A tryptophan sits on a loop of the target, right after a proline, offering its broad ring to any protein that docks there. The target is a proteinase inhibitor I42 chagasin domain-containing protein from unclassified Theionarchaea, and its designed partner is a 77-residue minibinder. Every structure and binding effect here is a prediction model's presumably sensible guess, and none has been measured.

The target sequence, possibly one domain of the full protein: MSKINVKTKKEFTISLDASPTTGYTWEARFDETMLQLKEKMFEPHSSAIGGGGIETFTFIPAREGETDIIMHYKRPWEEKVVEEKKFQIFITE

The starting binder: DVFEFGFISKAFLKQMAKIIDREEKRYENSPNGEQISEIAENLREYIKAMYEKRIKKSGVSTFKIMFKQFLKLVKNQ

Predicted complex (target, then binder):
């Protein structure tokens, strides 16, 4: 489990490898009272179409405390999660 | 902003589905025809899921990325 130390109201990012043309993408599960998901972006590794790239999630912590972000790699139209990553977020002033 | 990417109407999805079908057929015999068809099928499943409200608003941006990459692939034929 990865650990991230951040301050309230200060943006931080999580970046993960993805190949969205396969239909697989990362989805974030988190406590919306602790964290706001501001943005999800995708940047290809190259100009080749259908190649992989990086999905970057930008979060803004709302209050002090501990919370988790659980990332699921899945097709949005299917229930099966094929990969999971957990991040423990420690939020201070 | 996630809010900007959350505005896709059902009418617009129908138009996107028509474009996907047209371009897949147009390039079915091209060197990249199988790749185009695979992406087209994933886009149709995504559209179906959005129609059935099985996609979170934050997931709309991923659909736009896939659709843009599909259009780039067919433009390069």
């Amino acid at each position: 489990m990865s650990k991230i130390n951040v301050k309230t109201k200060k943006e931080f990012t999580i970046s993960l490898d993805a190949s969205p043309t396969t239909g697989y993408t990362w989805e974030a599960r988190f406590d919306e009272t602790m964290l706001q998901l501001k943005e999800k972006m995708f940047e290809p590794h190259s100009s080749a179409i259908g190649g992989g790239g990086i999905e970057t999630f930008t979060f803004i912590p709302a209050r002090e405390g501990e919370t988790d972000i659980i990332m699921h790699y899945k097709r949005p139209w299917e229930e099966k999660v094929v990969e999971e990553k957990k991040f423990q977020i420690f939020i201070t002033e | 902003d996630v809010f900007e990417f959350g505005f896709i109407s059902k009418a617009f999805l129908k138009q996107m589905a028509k474009i996907i079908d047209r371009e897949e057929k147009r390039y079915e015999n091209s060197p990249n025809g199988e790749q185009i068809s695979e992406i087209a099928e994933n886009l149709r499943e995504y559209i179906k899921a959005m129609y059935e409200k099985r996609i979170k608003k934050s997931g709309v941006s991923t659909f736009k990325i896939m659709f843009k990459q599909f259009l780039k692939l067919v433009k390069n034929q």

The binder's second helix and the following loop gather around the target's Pro76 and Trp77, while its third helix lies across target residues including Pro20, Thr21, Lys40 and Phe42. Each round makes one or more swaps in the incumbent, the best design so far.

## Round 1: Position 32

N32Y leaves predicted affinity essentially unchanged, and the starting design stays. Neither asparagine nor tyrosine makes a lasting contact with the target from this binder loop.

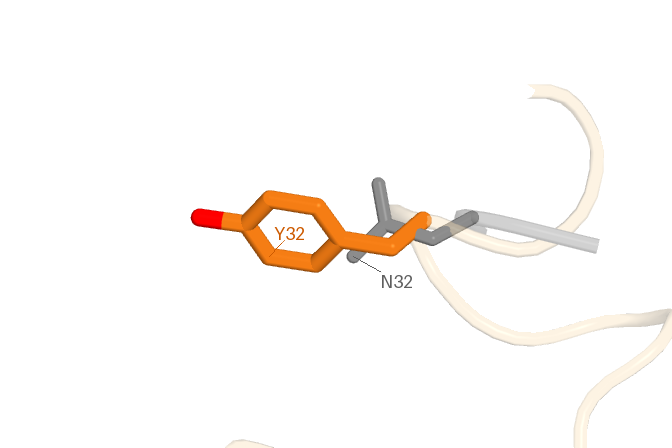
N32Y, with the old side chain gray and the new one orange; target residues, blue in the close-ups, are too distant to appear here. Here and below, any dashes link polar atoms that lie close in one sampled model; the text goes by what most predictions agree on, which may be fewer bonds.

## Round 2: Charges on helix 2

With N42D, E45R and Y46R, the modelled interaction gets weaker. In the incumbent, all three positions touch the target's Trp77, and Asn42 also hydrogen-bonds to the target backbone at Thr21 and Thr22. The variant cannot be placed reliably. Aspartate's inability to donate hydrogen bonds may contribute, as may the two added arginines.

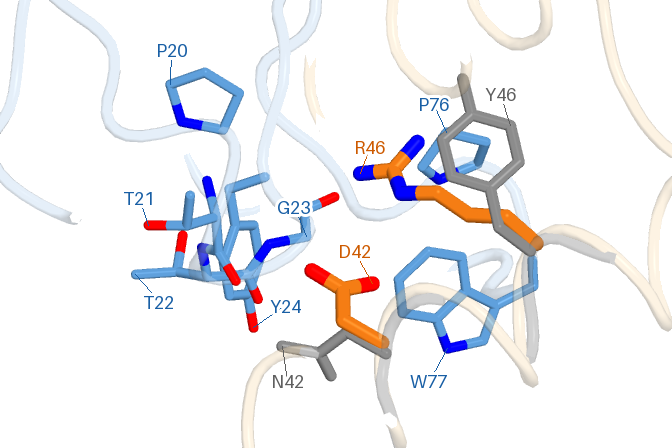
N42D and Y46R laid onto the earlier pose, near target Thr21, Thr22, Pro76 and Trp77.

## Round 3: Position 39

I39T raises predicted affinity and becomes the incumbent. Both side chains rest against the target's Thr21 from helix 2. Elsewhere, binder Asn42 gains contact with target Gly23 and binder Met66 with Trp77, while binder Leu73 leaves target Ile49. The smaller, more polar threonine may let the helices settle differently.

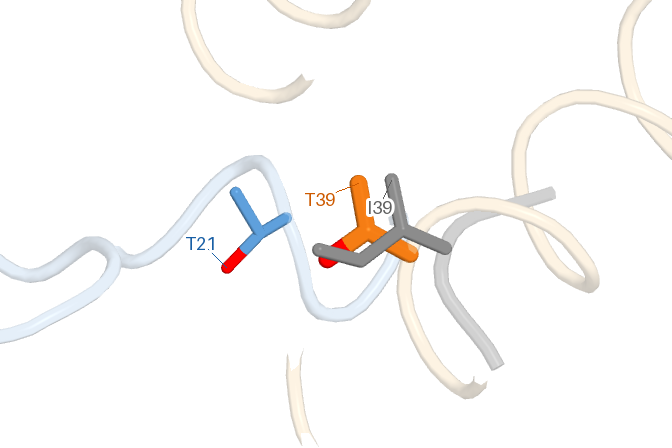
I39T beside target Thr21.

## Round 4: The N-terminus and helix 3

D1S and Q69L make the modelled interaction stronger, and both are kept. Position 1 has no stable target contact either way. Leu69 retains glutamine's contacts with target Thr21 and Phe42 and adds Pro20, so a nonpolar side chain plausibly suits this patch, though the swap is not tested alone.

Binder Ile65 also picks up target Met41, Met66 loses Trp77, and binder Lys56 ends up near the target's similarly charged Arg29.

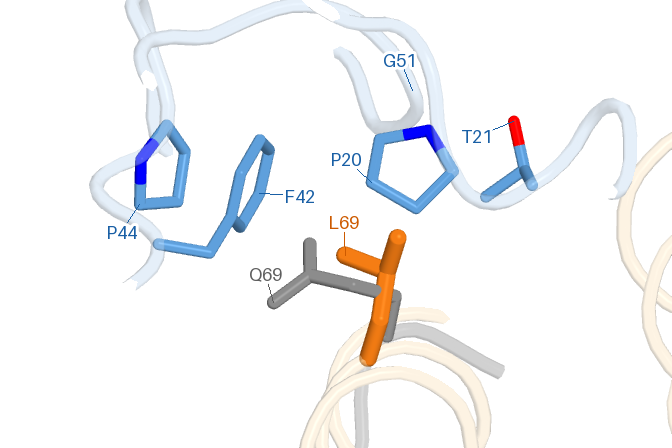
Q69L among target Pro20, Thr21 and Phe42.

## Round 5: Positions 69 and 72

Predicted affinity is lower with L69G and K72H. Glycine gives up leucine's packing and only grazes target Thr21, and binder Ile65 trades target Met41 for Pro20. His72 hydrogen-bonds to the backbone of target Ser47, where lysine had no regular partner, but that apparently cannot make up the difference.

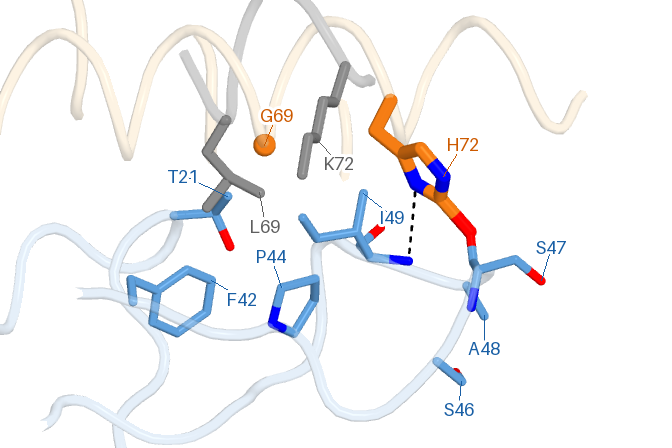
L69G and K72H with target Thr21, Phe42, Ser47 and Ile49.

## Round 6: Across two helices

Q35H, Y46T and L73F weaken the modelled interaction sharply. Before the swaps, Gln35 hydrogen-bonds to the backbone of target Gly50, Tyr46 lies against Pro76 and Trp77, and Leu73 brushes Thr21 and Gly50. Afterwards no dependable pose emerges. Losing the tyrosine ring is one suspect among three.

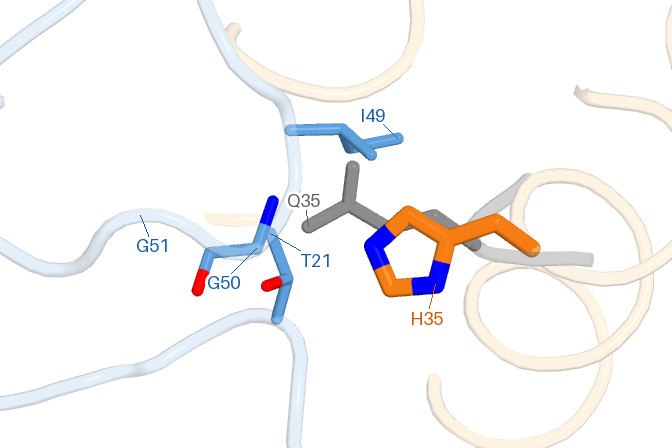
Q35H near target Thr21, Ile49, Gly50 and Gly51.

## Round 7: Helix 2 and the following loop

Together, E45K, I55V and K56L lower predicted affinity. Lys45 still touches target Trp77, and Leu56 replaces a possible repulsion with packing against target Glu27 and Arg29. However, the shorter Val55 no longer reaches Pro76, and binder Gln35 and Asn42 lose hydrogen bonds to the target backbone. Those losses may outweigh the relief of charge.

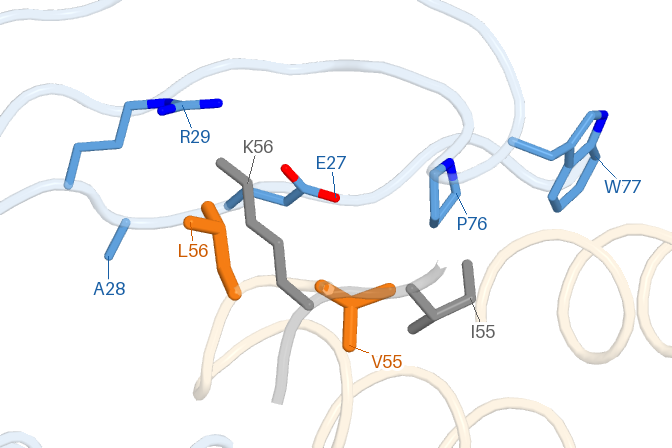
K56L and I55V with target Glu27, Arg29, Pro76 and Trp77.

## Round 8: Position 46

On its own, Y46Q makes the modelled interaction weaker. Tyrosine leans on the target's Pro76 and Trp77, whereas glutamine finds no lasting contact, and the binder docks differently. Aromatic rings pack well against proline and tryptophan, and a flexible amide is probably a poor substitute for that flat surface.

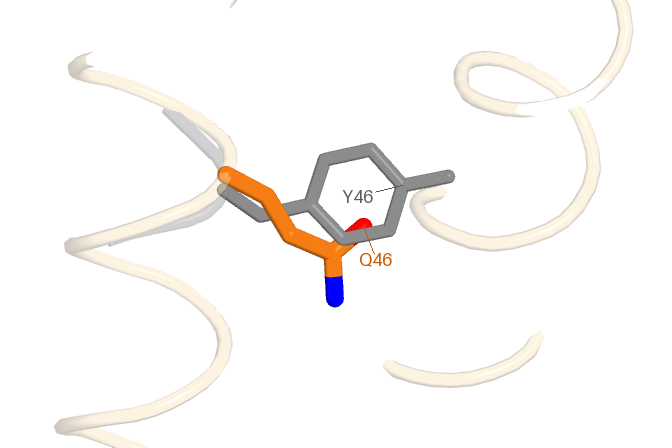
Y46Q, with the old binder laid onto the new pose and no target residue near enough to draw.

## Round 9: Positions 49 and 54

A49L and R54F send predicted affinity far lower, leaving the binder's placement uncertain. In the incumbent, Ala49 sits against target Trp77 and Arg54 hydrogen-bonds to that residue's backbone. Leucine may be too bulky for alanine's spot, and a phenylalanine side chain cannot supply the bond.

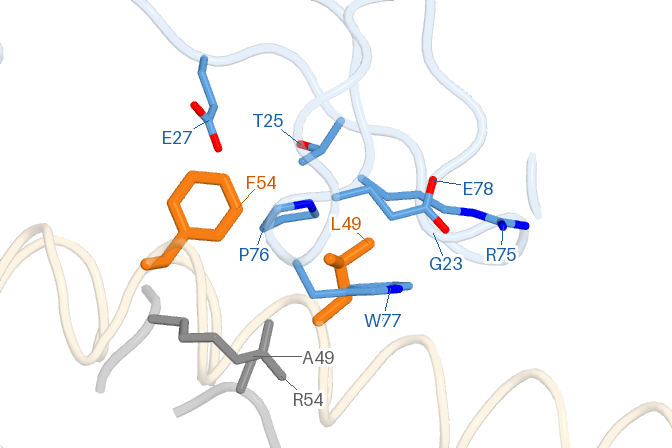
A49L and R54F laid onto the earlier pose, around target Arg75, Pro76, Trp77 and Glu78.

## Round 10: Methionine and lysine

The modelled interaction gets much weaker with Y46M and R54K. Methionine is hydrophobic but has no ring to set against target Pro76 and Trp77. Lysine keeps the charge but may not reproduce arginine's bond to the Trp77 backbone. Without a trustworthy pose, both explanations remain guesses.

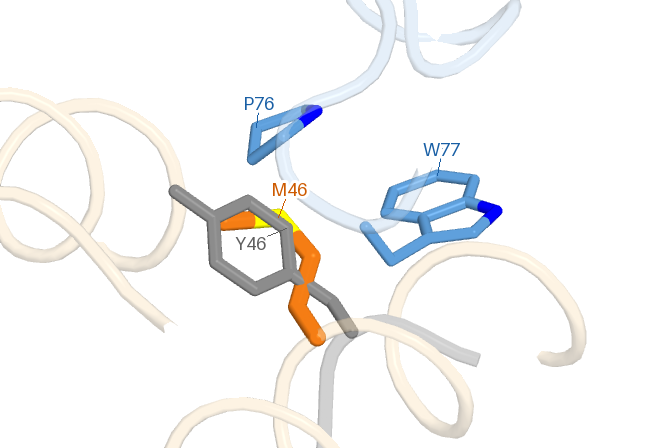
Y46M beside target Pro76 and Trp77.

## Round 11: Position 59

G59A gives much lower predicted affinity. Glycine has no persistent target contact from helix 3, while alanine's methyl meets target Pro76. Meanwhile, binder Ala49 loses Trp77, Ile65 loses Met41, and Gln35 loses its bond to Gly50. The methyl may act as a wedge, adding a local contact at the expense of the wider fit.

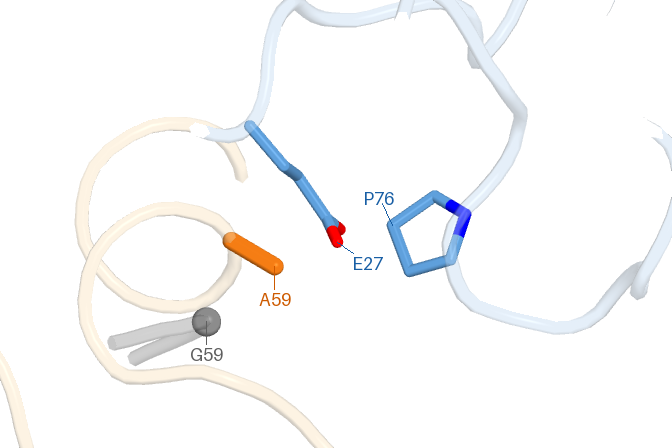
G59A with target Glu27 and Pro76.

## Round 12: Positions 42, 46 and 55

After N42T, Y46R and I55L, the modelled interaction is far weaker. The swaps replace the amide that bonds to target Thr21 and Thr22, the ring against Trp77, and the isoleucine on Pro76. No convincing docked arrangement remains, and the individual effects cannot be separated.

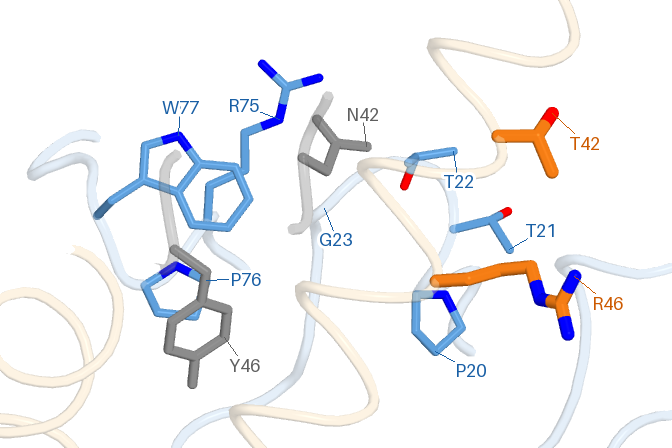
N42T and Y46R laid onto the earlier pose, facing target Thr21, Thr22, Pro76 and Trp77.

## Round 13: Tryptophan and tyrosine

Predicted affinity falls steeply with Y46W and R54Y, and the pose is again unresolved. Tryptophan may be too large for tyrosine's place against target Pro76 and Trp77, or removing arginine's backbone hydrogen bond may be responsible. Keeping binder position 46 aromatic is not enough in this combination.

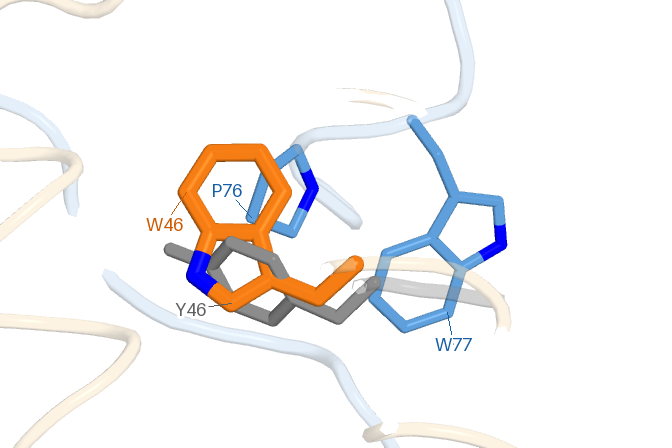
Y46W beside target Pro76 and Trp77.

## Round 14: Smaller side chains

A49G, K56V and I65V greatly weaken the modelled interaction. Gly49 loses alanine's contact with target Trp77. Val65 reaches only Phe42, where isoleucine spanned target Lys40, Met41 and Phe42. Val56 removes the charge near Arg29 and touches Glu27, but the pose shifts, perhaps because too much packing has been trimmed away.

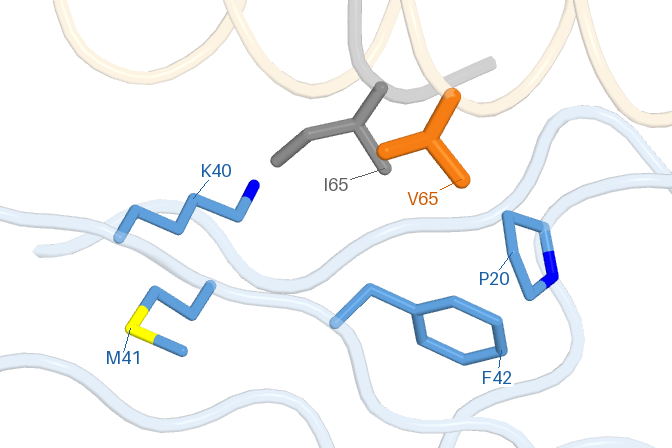
I65V with target Pro20, Lys40, Met41 and Phe42.

## Round 15: Along helix 3

With I65A, L69H and K72E, predicted affinity is far lower. Ala65 touches target Pro20 instead of the strand from Lys40 to Phe42, His69 retains only Thr21, and Glu72 merely skims Ile49. The binder shifts, and its Asn42 loses the bond to Thr21. As in round 5, stripping hydrophobic bulk from this face looks costly.

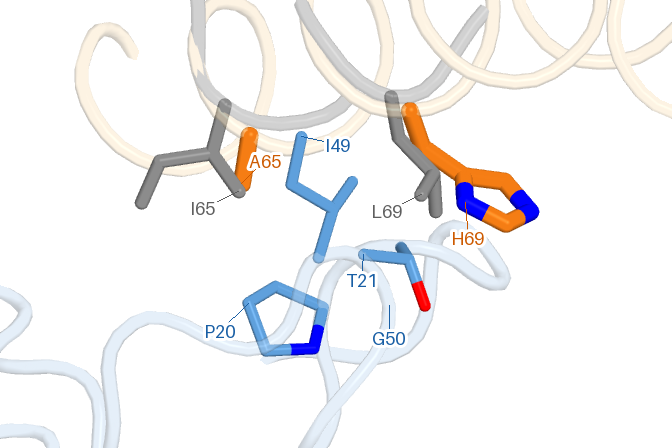
L69H and I65A, with the old binder laid onto the new pose, near target Pro20, Thr21, Ile49 and Gly50.

## Round 16: Positions 3, 46 and 62

F3Y, Y46F and T62S make the modelled interaction much stronger, and all three are kept. Tyr3 lightly touches target Leu37, where phenylalanine had no stable contact. Phe46 preserves the packing on Pro76 and Trp77. Ser62 keeps the hydrogen bond to target Lys40 but drops threonine's contact with Thr25, and binder Met66 regains Trp77.

Shedding a hydroxyl at 46 or a methyl at 62 might allow a closer fit. These modest contact changes don't explain so large a gain, however, and no single swap can take the credit.

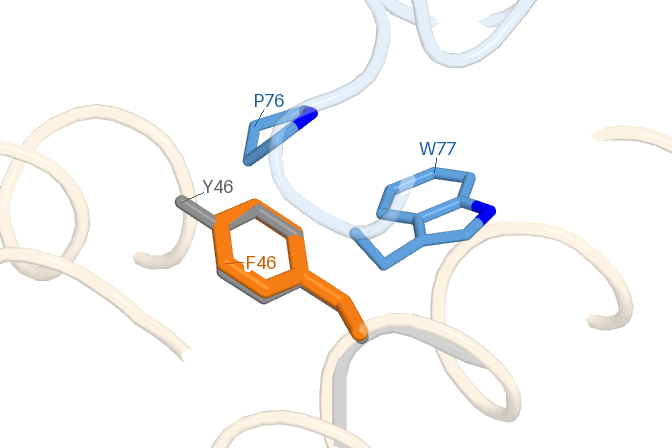
Y46F against target Pro76 and Trp77.

## What this target wants

The best design comes from round 16 and carries D1S, F3Y, I39T, Y46F, T62S and Q69L. Its predicted affinity is far higher than the starting binder's, and its interface is modelled with confidence.

The final binder: SVYEFGFISKAFLKQMAKIIDREEKRYENSPNGEQISETAENLREFIKAMYEKRIKKSGVSSFKIMFKLFLKLVKNQ

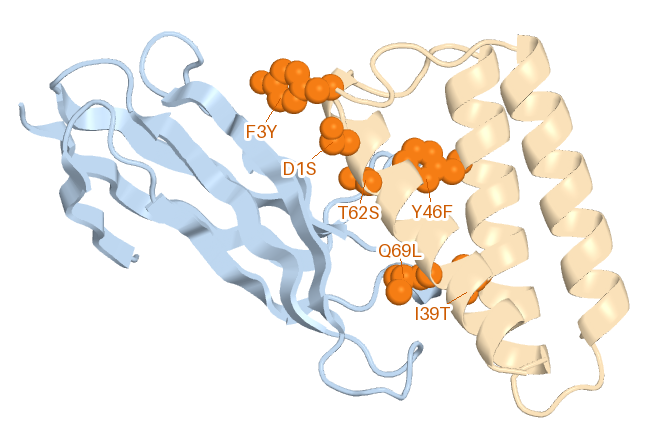
The final complex, with the target pale blue, the binder pale orange and side chains that differ from the start as orange spheres.

Around the target's Pro76 and Trp77, the predictions favor a close-fitting cradle. The binder supplies a six-membered aromatic ring at 46, phenylalanine in the best design, supported by Glu45, a small Ala49, Ile55 and Met66. Next door, its Asn42 offers an amide to the target backbone at Thr21 and Thr22, and threonine is preferred over isoleucine at 39.

On helix 3, they favor the branched hydrophobic side chains of Ile65 and Leu69 over the target's Phe42 and its neighbours. Polar contacts complete the final model, with binder Ser62 bonding to target Lys40 and binder Lys56 forming a salt bridge with target Glu27.

The clearest things to avoid are glutamine at 46 and even an added methyl at Gly59, since each lowers predicted affinity alone. Combined swaps also argue, less directly, against other nonaromatic residues at 46, shrinking 65 or 69, and replacing Asn42, Ala49, Ile55 or Arg54, although Arg54's hydrogen bond is absent from the final model.